Minibinder variants against bacteriophage lambda head decoration protein D

The target was bacteriophage lambda head decoration protein D, from Pseudovibrio.

Target sequence: MSHLAGSLNHGPSPVDNLHGGNVKTQPNTVAAGTYKRGQVLEYDSTNKVFVALNDASKASIVMPVGITLEADSSMGVYVQGDDFNLNEMHFGDLDAEVVKHALRGNGILARYWQVA

Starting binder: SMSVLELVAFFKDLRKQMKEAPDAPETKENIFRFQQNAIRMFNSMAGAQDGELTFSGKTAEEQGLSFFKSLYKVIEKNLSPEERKAMEDIINQ

Folding the sequences together gives this model.
């Protein structure tokens, strides 16, 4: 057995169905509202906050937790990722292929994971 | 990443910063660090994401406590007795 217990090489996320691989989190201001883990957001350049996705081509970041924000709040959100699971992401009735493409342009690689 | 007990200790210090200097750049950075560690903890312990966090209140300190309380409710069944008591001691202040 070659590895010490408690190593951080794989972290404590053995049941994370939203993403595999590496992710990067960055603080960003998110508008007041209720969000699901995996909800895709877009930037509202007028109000300078991230909001729920309304235009599939503007998909840019992903909410890491289910959360209710009572005011516009600085929140750690996923800004990059190697292998996101589209099955666990939320973007309403928007075209998933357009969302996937926009996310790729912003450094978030997403696909449908195979159900075991 | 922080253990539950390390997060509790970190949050105790952060509460003082949020009361005394909520708008200071260092306080905002530490709020982010708290959130990052709480997110990792949420994801590892909550399983299928059965609970939802809240970030509510009129002050930074109230918002932080709201977030801490909601985290506890989601992860409490996976905590050791020592970890549970440490978090409950903050909540029951």
């Amino acid at each position: 057995m070659s590895h010490l217990a408690g190593s951080l090489n794989h972290g404590p996320s053995p049941v994370d169905n939203l993403h595999g691989g590496n992710v990067k989190t960055q603080p960003n201001t998110v508008a007041a509202g209720t969000y699901k883990r995996g909800q895709v957001l877009e930037y509202d350049s007028t109000n300078k906050v991230f909001v729920a996705l309304n235009d599939a081509s503007k998909a840019s970041i992903v909410m890491p937790v289910g959360i209710t924000l009572e005011a516009d709040s600085s929140m750690g959100v996923y800004v990059q990722g190697d292998d996101f699971n589209l099955n666990e992401m939320h973007f309403g009735d928007l075209d998933a292929e357009v969302v996937k493409h926009a996310l790729r342009g912003n450094g978030i690689l997403a696909r449908y994971w195979q159900v075991a | 990443s922080m253990s539950v007990l390390e997060l509790v200790a970190f949050f105790k210090d952060l509460r003082k910063q949020m009361k005394e200097a909520p708008d200071a750049p260092e306080t905002k950075e530490n709020i982010f660090r708290f959130q990052q560690n709480a997110i990792r903890m949420f994801n590892s312990m909550a399983g299928a994401q059965d609970g939802e966090l809240t970030f509510s209140g009129k002050t930074a300190e109230e918002q932080g406590l709201s977030f801490f309380k909601s985290l506890y409710k989601v992860i409490e069944k996976n905590l050791s007795p020592e970890e549970r008591k440490a978090m409950e001691d903050i909540i029951n202040q």

Every structure and effect described here came from computational prediction, and none was measured.

1. The F55I variant was predicted to bind far more strongly than the starting design. On the binder's strand, F55 had rested against target L69 and S73, with a backbone hydrogen bond to T68. Isoleucine lay against target I67 and L69 and extended the backbone pairing to E70. Beta-branched side chains suit strands, which may explain the better fit. Binder E52 also gained a hydrogen bond to target T68, while binder N43 traded its bonds to target R37 and Y78 for one to the P64 backbone. This variant became the parent.

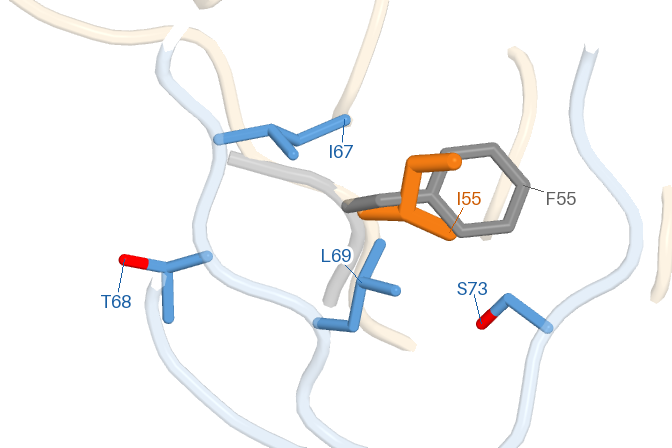
F55I beside target I67, T68, L69 and S73, with the old side chain gray, the new one orange and target residues blue. The close-ups each come from a single predicted structure, whose polar contacts are dashed; the text goes by what most predictions agree on, which may be fewer bonds.

2. As long as Q35G was included, the binder was expected to underperform the parent by a wide margin. From the binder's second helix, Q35 had hydrogen-bonded to the backbone of target S74 and G76 and leaned on M75. Glycine kept no lasting contact, and the binder moved. Losing the side-chain amide probably removed a polar anchor.

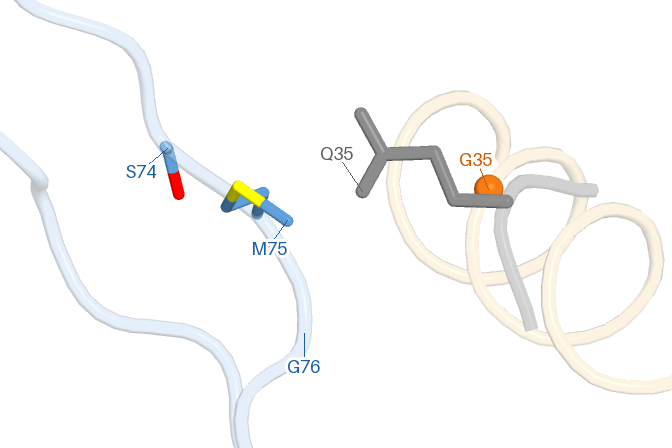
Q35G with target S74, M75 and G76.

3. Grafting F32W onto the parent greatly loosened its predicted grip. F32, also on the second helix, had covered target T25, Q26, P27 and G76, whereas tryptophan reached only P27 in a shifted complex. The larger ring apparently fitted this patch poorly, despite being aromatic and hydrophobic too.

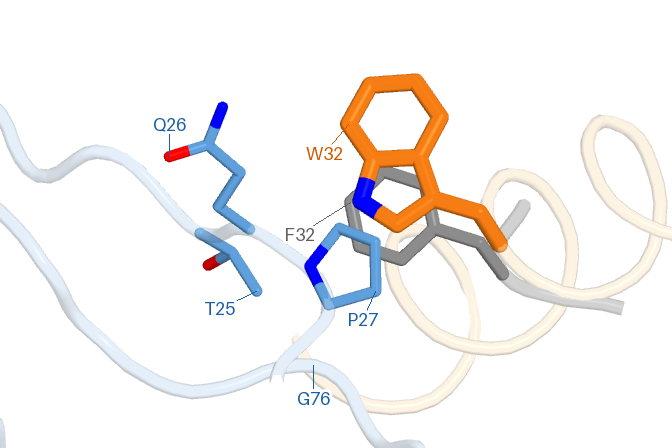
F32W with target T25, Q26, P27 and G76.

4. With M2R, N43M and L53M in place, predicted binding fell. Binder position 2 stayed clear of the target, and M53 kept leucine's contacts with target V65 and I67 and its backbone pairing. M43 still touched target R37 but lost the hydrogen bond to P64. The binder shifted, separating its I39 from target P64 and breaking the bond from its E52 to target T68. Losing the asparagine amide was a plausible cause, though no mutation was tested alone.

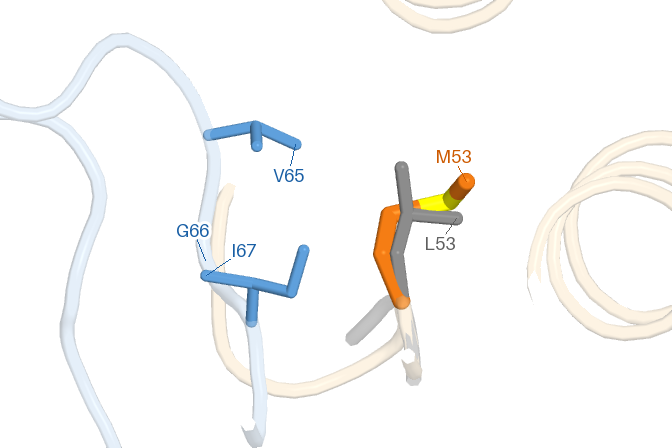
L53M with target V65, G66 and I67.

5. Together, F32L, R40M and N43M were predicted to strongly disfavor complex formation. Leucine retained only target P27 from the patch under F32. Binder position 40 had no stable contact before or after, and M43 lay against target D16 and R37 without the bond to P64. The thinner coverage at position 32 resembled variant 3 and may have contributed, alongside the lost bond.

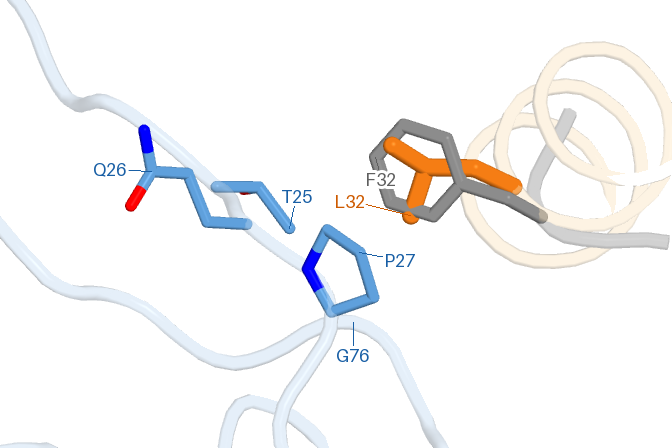
F32L with target T25, Q26, P27 and G76.

6. The variant combining S1Y, N43Y and L53V was a far weaker predicted binder than the parent. It could not be placed reliably on the target, so its new contacts were unknown. In the parent, S1 was free of the interface, N43 met target R37 and P64, and L53 covered target V65 and I67. Tyrosine might have crowded position 43, or valine might have been too short at 53.

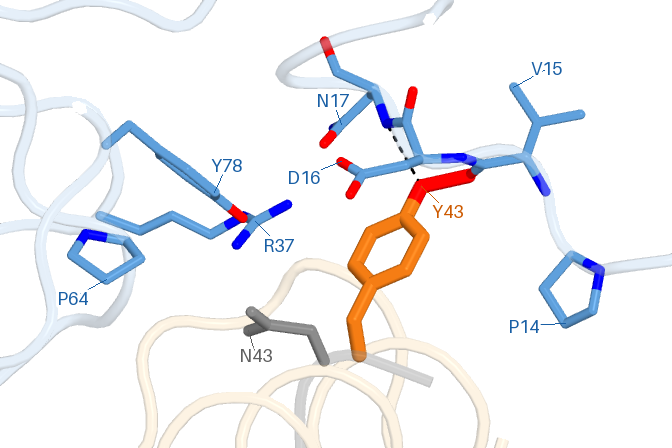
N43Y with nearby target residues, including D16, R37, P64 and Y78.

7. When it carried G57S, the binder was expected to fall far behind the parent. G57, in the loop after the binder's strand, had only grazed target E70, and the variant had no dependable binding geometry. Contacts did not explain so large a loss. Glycine allows backbone angles that are costly for other residues, and this loop may have needed them.

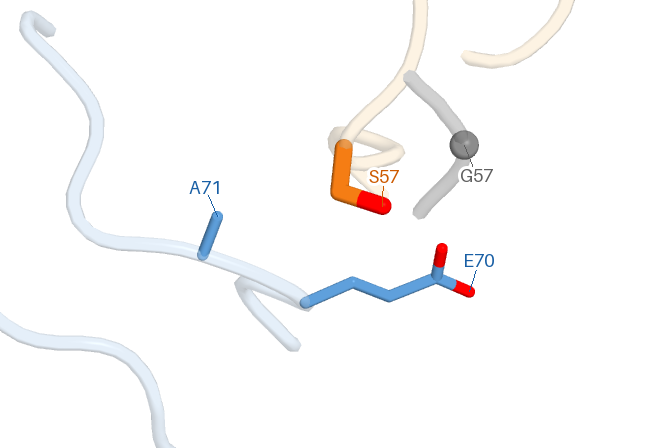
G57S with target E70 and A71.

8. Adding Q35S, R40T and N43Q to the parent sharply weakened its modelled grip and left its placement uncertain. Binder R40 had made no lasting contact, but the other two residues had both bonded to target backbone. Serine was perhaps too short to reach target S74 and G76, and glutamine too long to replace asparagine beside target P64. Their effects could not be separated.

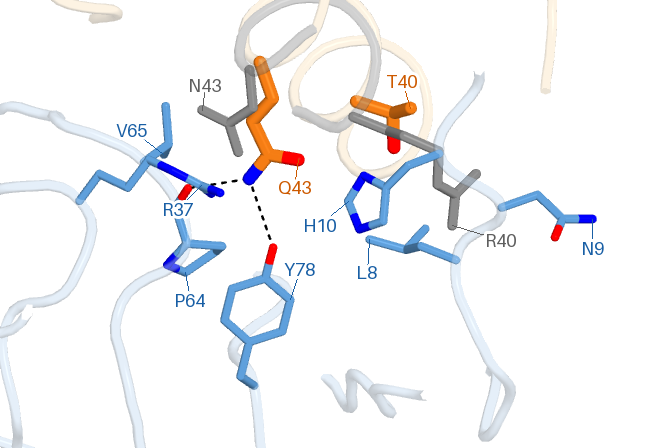
N43Q and R40T with target residues including N9, R37, P64 and Y78.

9. With M2L, F32S and R40Y in place, computed binding dropped steeply. Binder positions 2 and 40 remained without stable contacts, and S32 touched only target P27, giving up T25, Q26 and G76. As the binder shifted, its N43 also lost target R37 and P64. Removal of the phenyl ring seemed the likeliest cause.

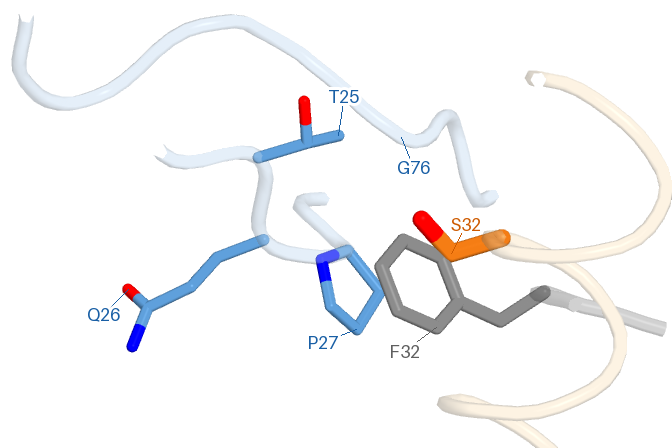
F32S with target T25, Q26, P27 and G76.

10. I55S was predicted to make complex formation much less favorable. Serine preserved the backbone hydrogen bonds to target T68 and E70 but lost isoleucine's packing against I67 and L69. The binder moved, and its Q35 lost the bond to target S74. This single mutation suggested that strand pairing needed the support of a hydrophobic side chain lying across its neighbors.

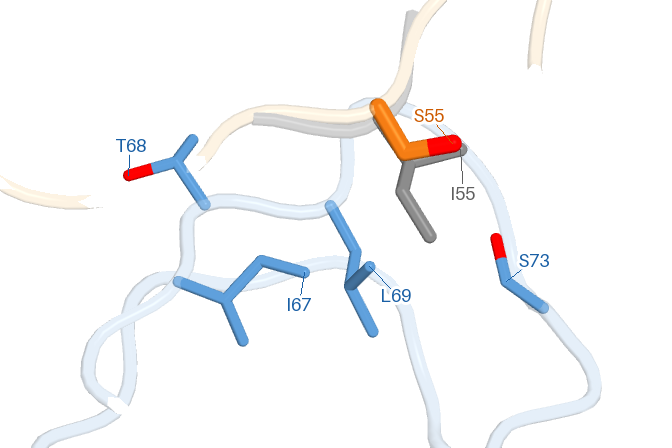
I55S with target I67, T68, L69 and S73.

11. The F32D, L53E and I55V variant was computed to bind far more weakly than the parent, and no trustworthy arrangement of the complex emerged. Acidic side chains replaced the ring over target P27 and the leucine over target V65 and I67. Burying carboxylates on largely nonpolar surfaces is costly, which offered a reasonable explanation. The share due to the shorter valine was unknown.

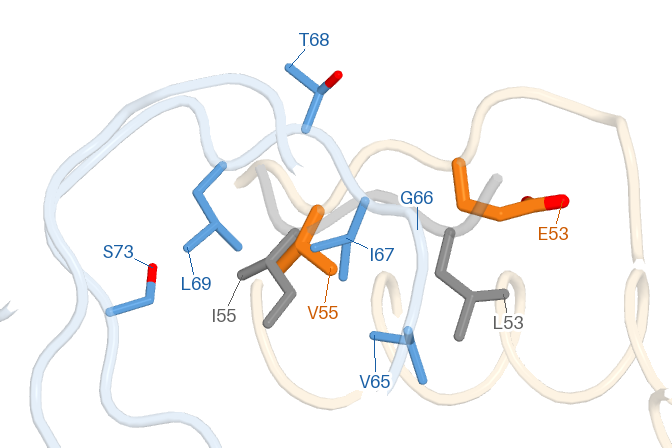
I55V and L53E with target V65 through L69 and S73.

12. As long as F32L, I39R and N43Q were present, the binder was expected to trail the parent badly. All three altered the contact face of the second helix, where I39 had sat against target P64 and V65. A long, charged arginine may have suited that spot poorly, but the binder's position was too uncertain to check, and both other mutations had already appeared in losing variants.

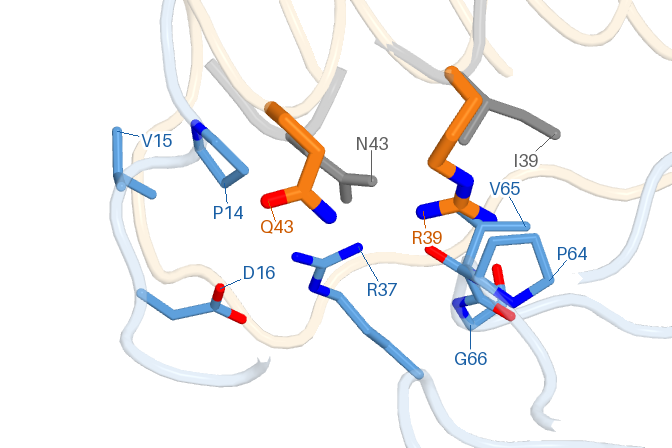
I39R and N43Q, with the variant overlaid on the parent's pose, near target residues including D16, R37, P64 and V65.

13. Grafting S44I, M45I and L53Y onto the parent left its predicted hold much looser. Binder S44 had touched target P12, binder M45 had no regular partner, and binder L53 had fitted against target V65 and I67. Tyrosine might have been too bulky beside the paired strands, though without a credible model of the complex this remained a guess.

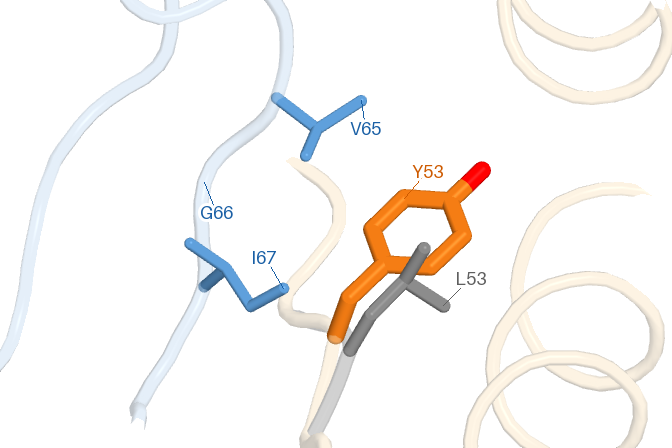
L53Y with target V65, G66 and I67.

14. With F32L, L53A and I55V in place, modelled binding fell a long way. Each mutation trimmed a hydrophobic side chain. L32 kept only target P27, A53 kept target I67 but lost V65, and V55 still reached target I67 and L69. The binder shifted, yet the backbone pairing at its positions 53 and 55 survived. As in variant 10, those bonds apparently could not make up for reduced packing.

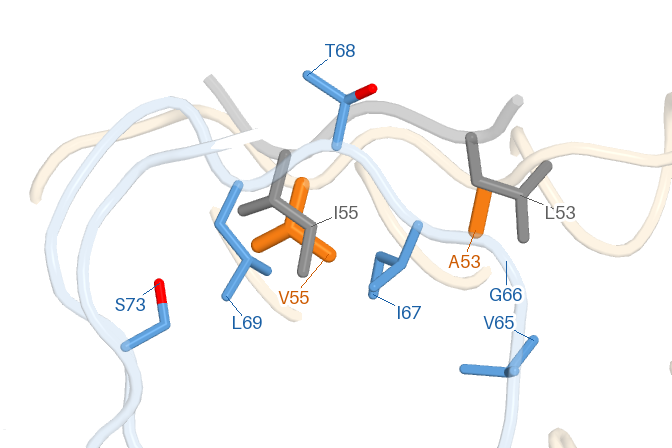
I55V and L53A with target V65 through L69 and S73.

15. The combination of S3N, Q35H and M45Y strongly disfavored complex formation in the prediction. Binder loop positions 3 and 45 had no stable contacts in either form. H35 merely brushed target S74 and M75, without glutamine's hydrogen bonds, and binder F67 lost target I67. A new bond from binder N43 to target R37 did not compensate. Taken with variant 2, this pointed to a need for glutamine's reach and amide.

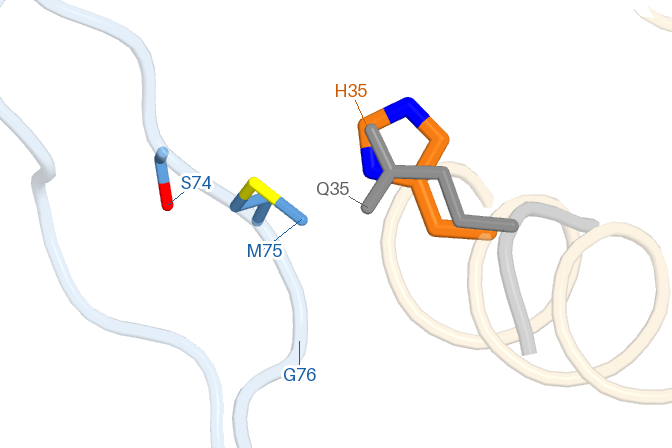
Q35H with target S74, M75 and G76.

16. The I31W, Q36L and A46P variant was a stronger predicted binder than the parent. On the second helix, L36 settled against target T25, which glutamine had only skimmed, and W31 made a new, glancing contact with target S74. Binder loop position 46 stayed off the interface. In the shifted complex, binder N43 bonded to target R37 and Y78 instead of P64, binder Q49 met target R37, and binder Q35 lost its packing on target M75. Leucine may have usefully extended the nonpolar surface beside binder F32, but the gain belonged to the three mutations together. This variant became the parent.

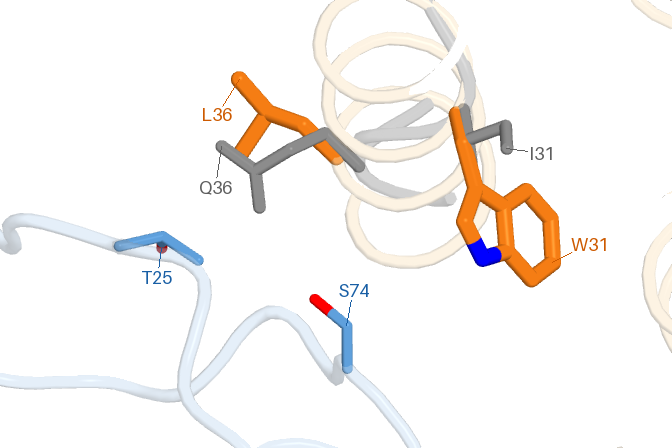
Q36L and I31W with target T25 and S74.

17. With F32E, L36N and I55V included, the binder was expected to underperform its new parent. E32 held only target P27, N36 made just faint contact with target T25 and G76, and V55 kept its backbone pairing and target L69 but lost I67. Binder Q35 regained target M75. Reduced hydrophobic coverage on both helix and strand probably accounted for the decline, and the parent was kept.

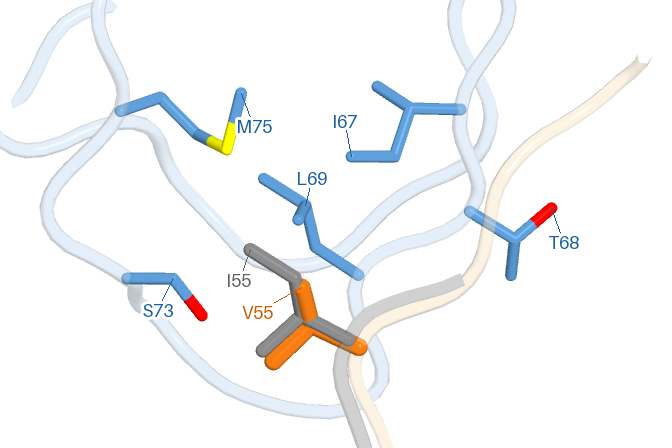
I55V with target I67, T68, L69, S73 and M75.

The best design overall was variant 16, which carried I31W, Q36L, A46P and F55I. Its interface was modelled with confidence, and it was predicted to bind far better than the start.

Final binder: SMSVLELVAFFKDLRKQMKEAPDAPETKENWFRFQLNAIRMFNSMPGAQDGELTISGKTAEEQGLSFFKSLYKVIEKNLSPEERKAMEDIINQ

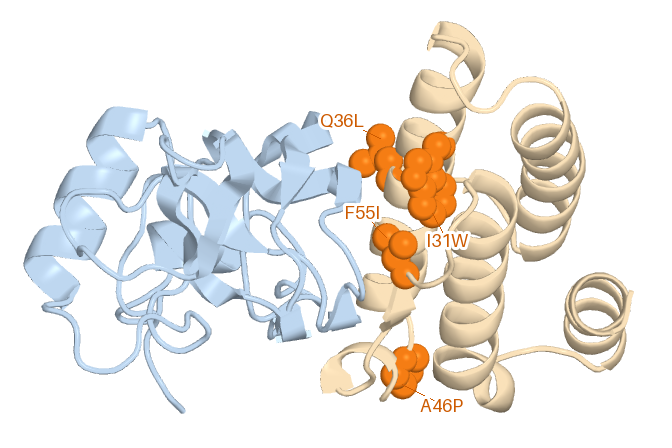
The final complex, with the target pale blue, the binder pale orange and side chains that differ from the start as orange spheres.

For this target, the predictions favored a binder strand paired with the backbone of target G66, T68 and E70, with aliphatic side chains covering V65, I67 and L69. That meant leucine at binder position 53 and isoleucine at 55, followed by glycine at 57 in the loop. On the second helix they favored phenylalanine at 32 over target T25, Q26, P27 and G76, and glutamine at 35 for the backbone of target S74 and G76. The best design also kept hydrophobic I39, F42 and F67 against target P64, V65 and I67, respectively, and polar N43 by target R37 and Y78. Binder L36 was favored as part of a set with W31 and P46.

The clearest changes to avoid, each predicted to be costly alone, were tryptophan at binder position 32, glycine at 35, phenylalanine or serine at 55, and serine at 57. With less certainty, the combined variants argued against replacing binder N43, shrinking F32 or L53, or putting charge at positions 32, 39 and 53.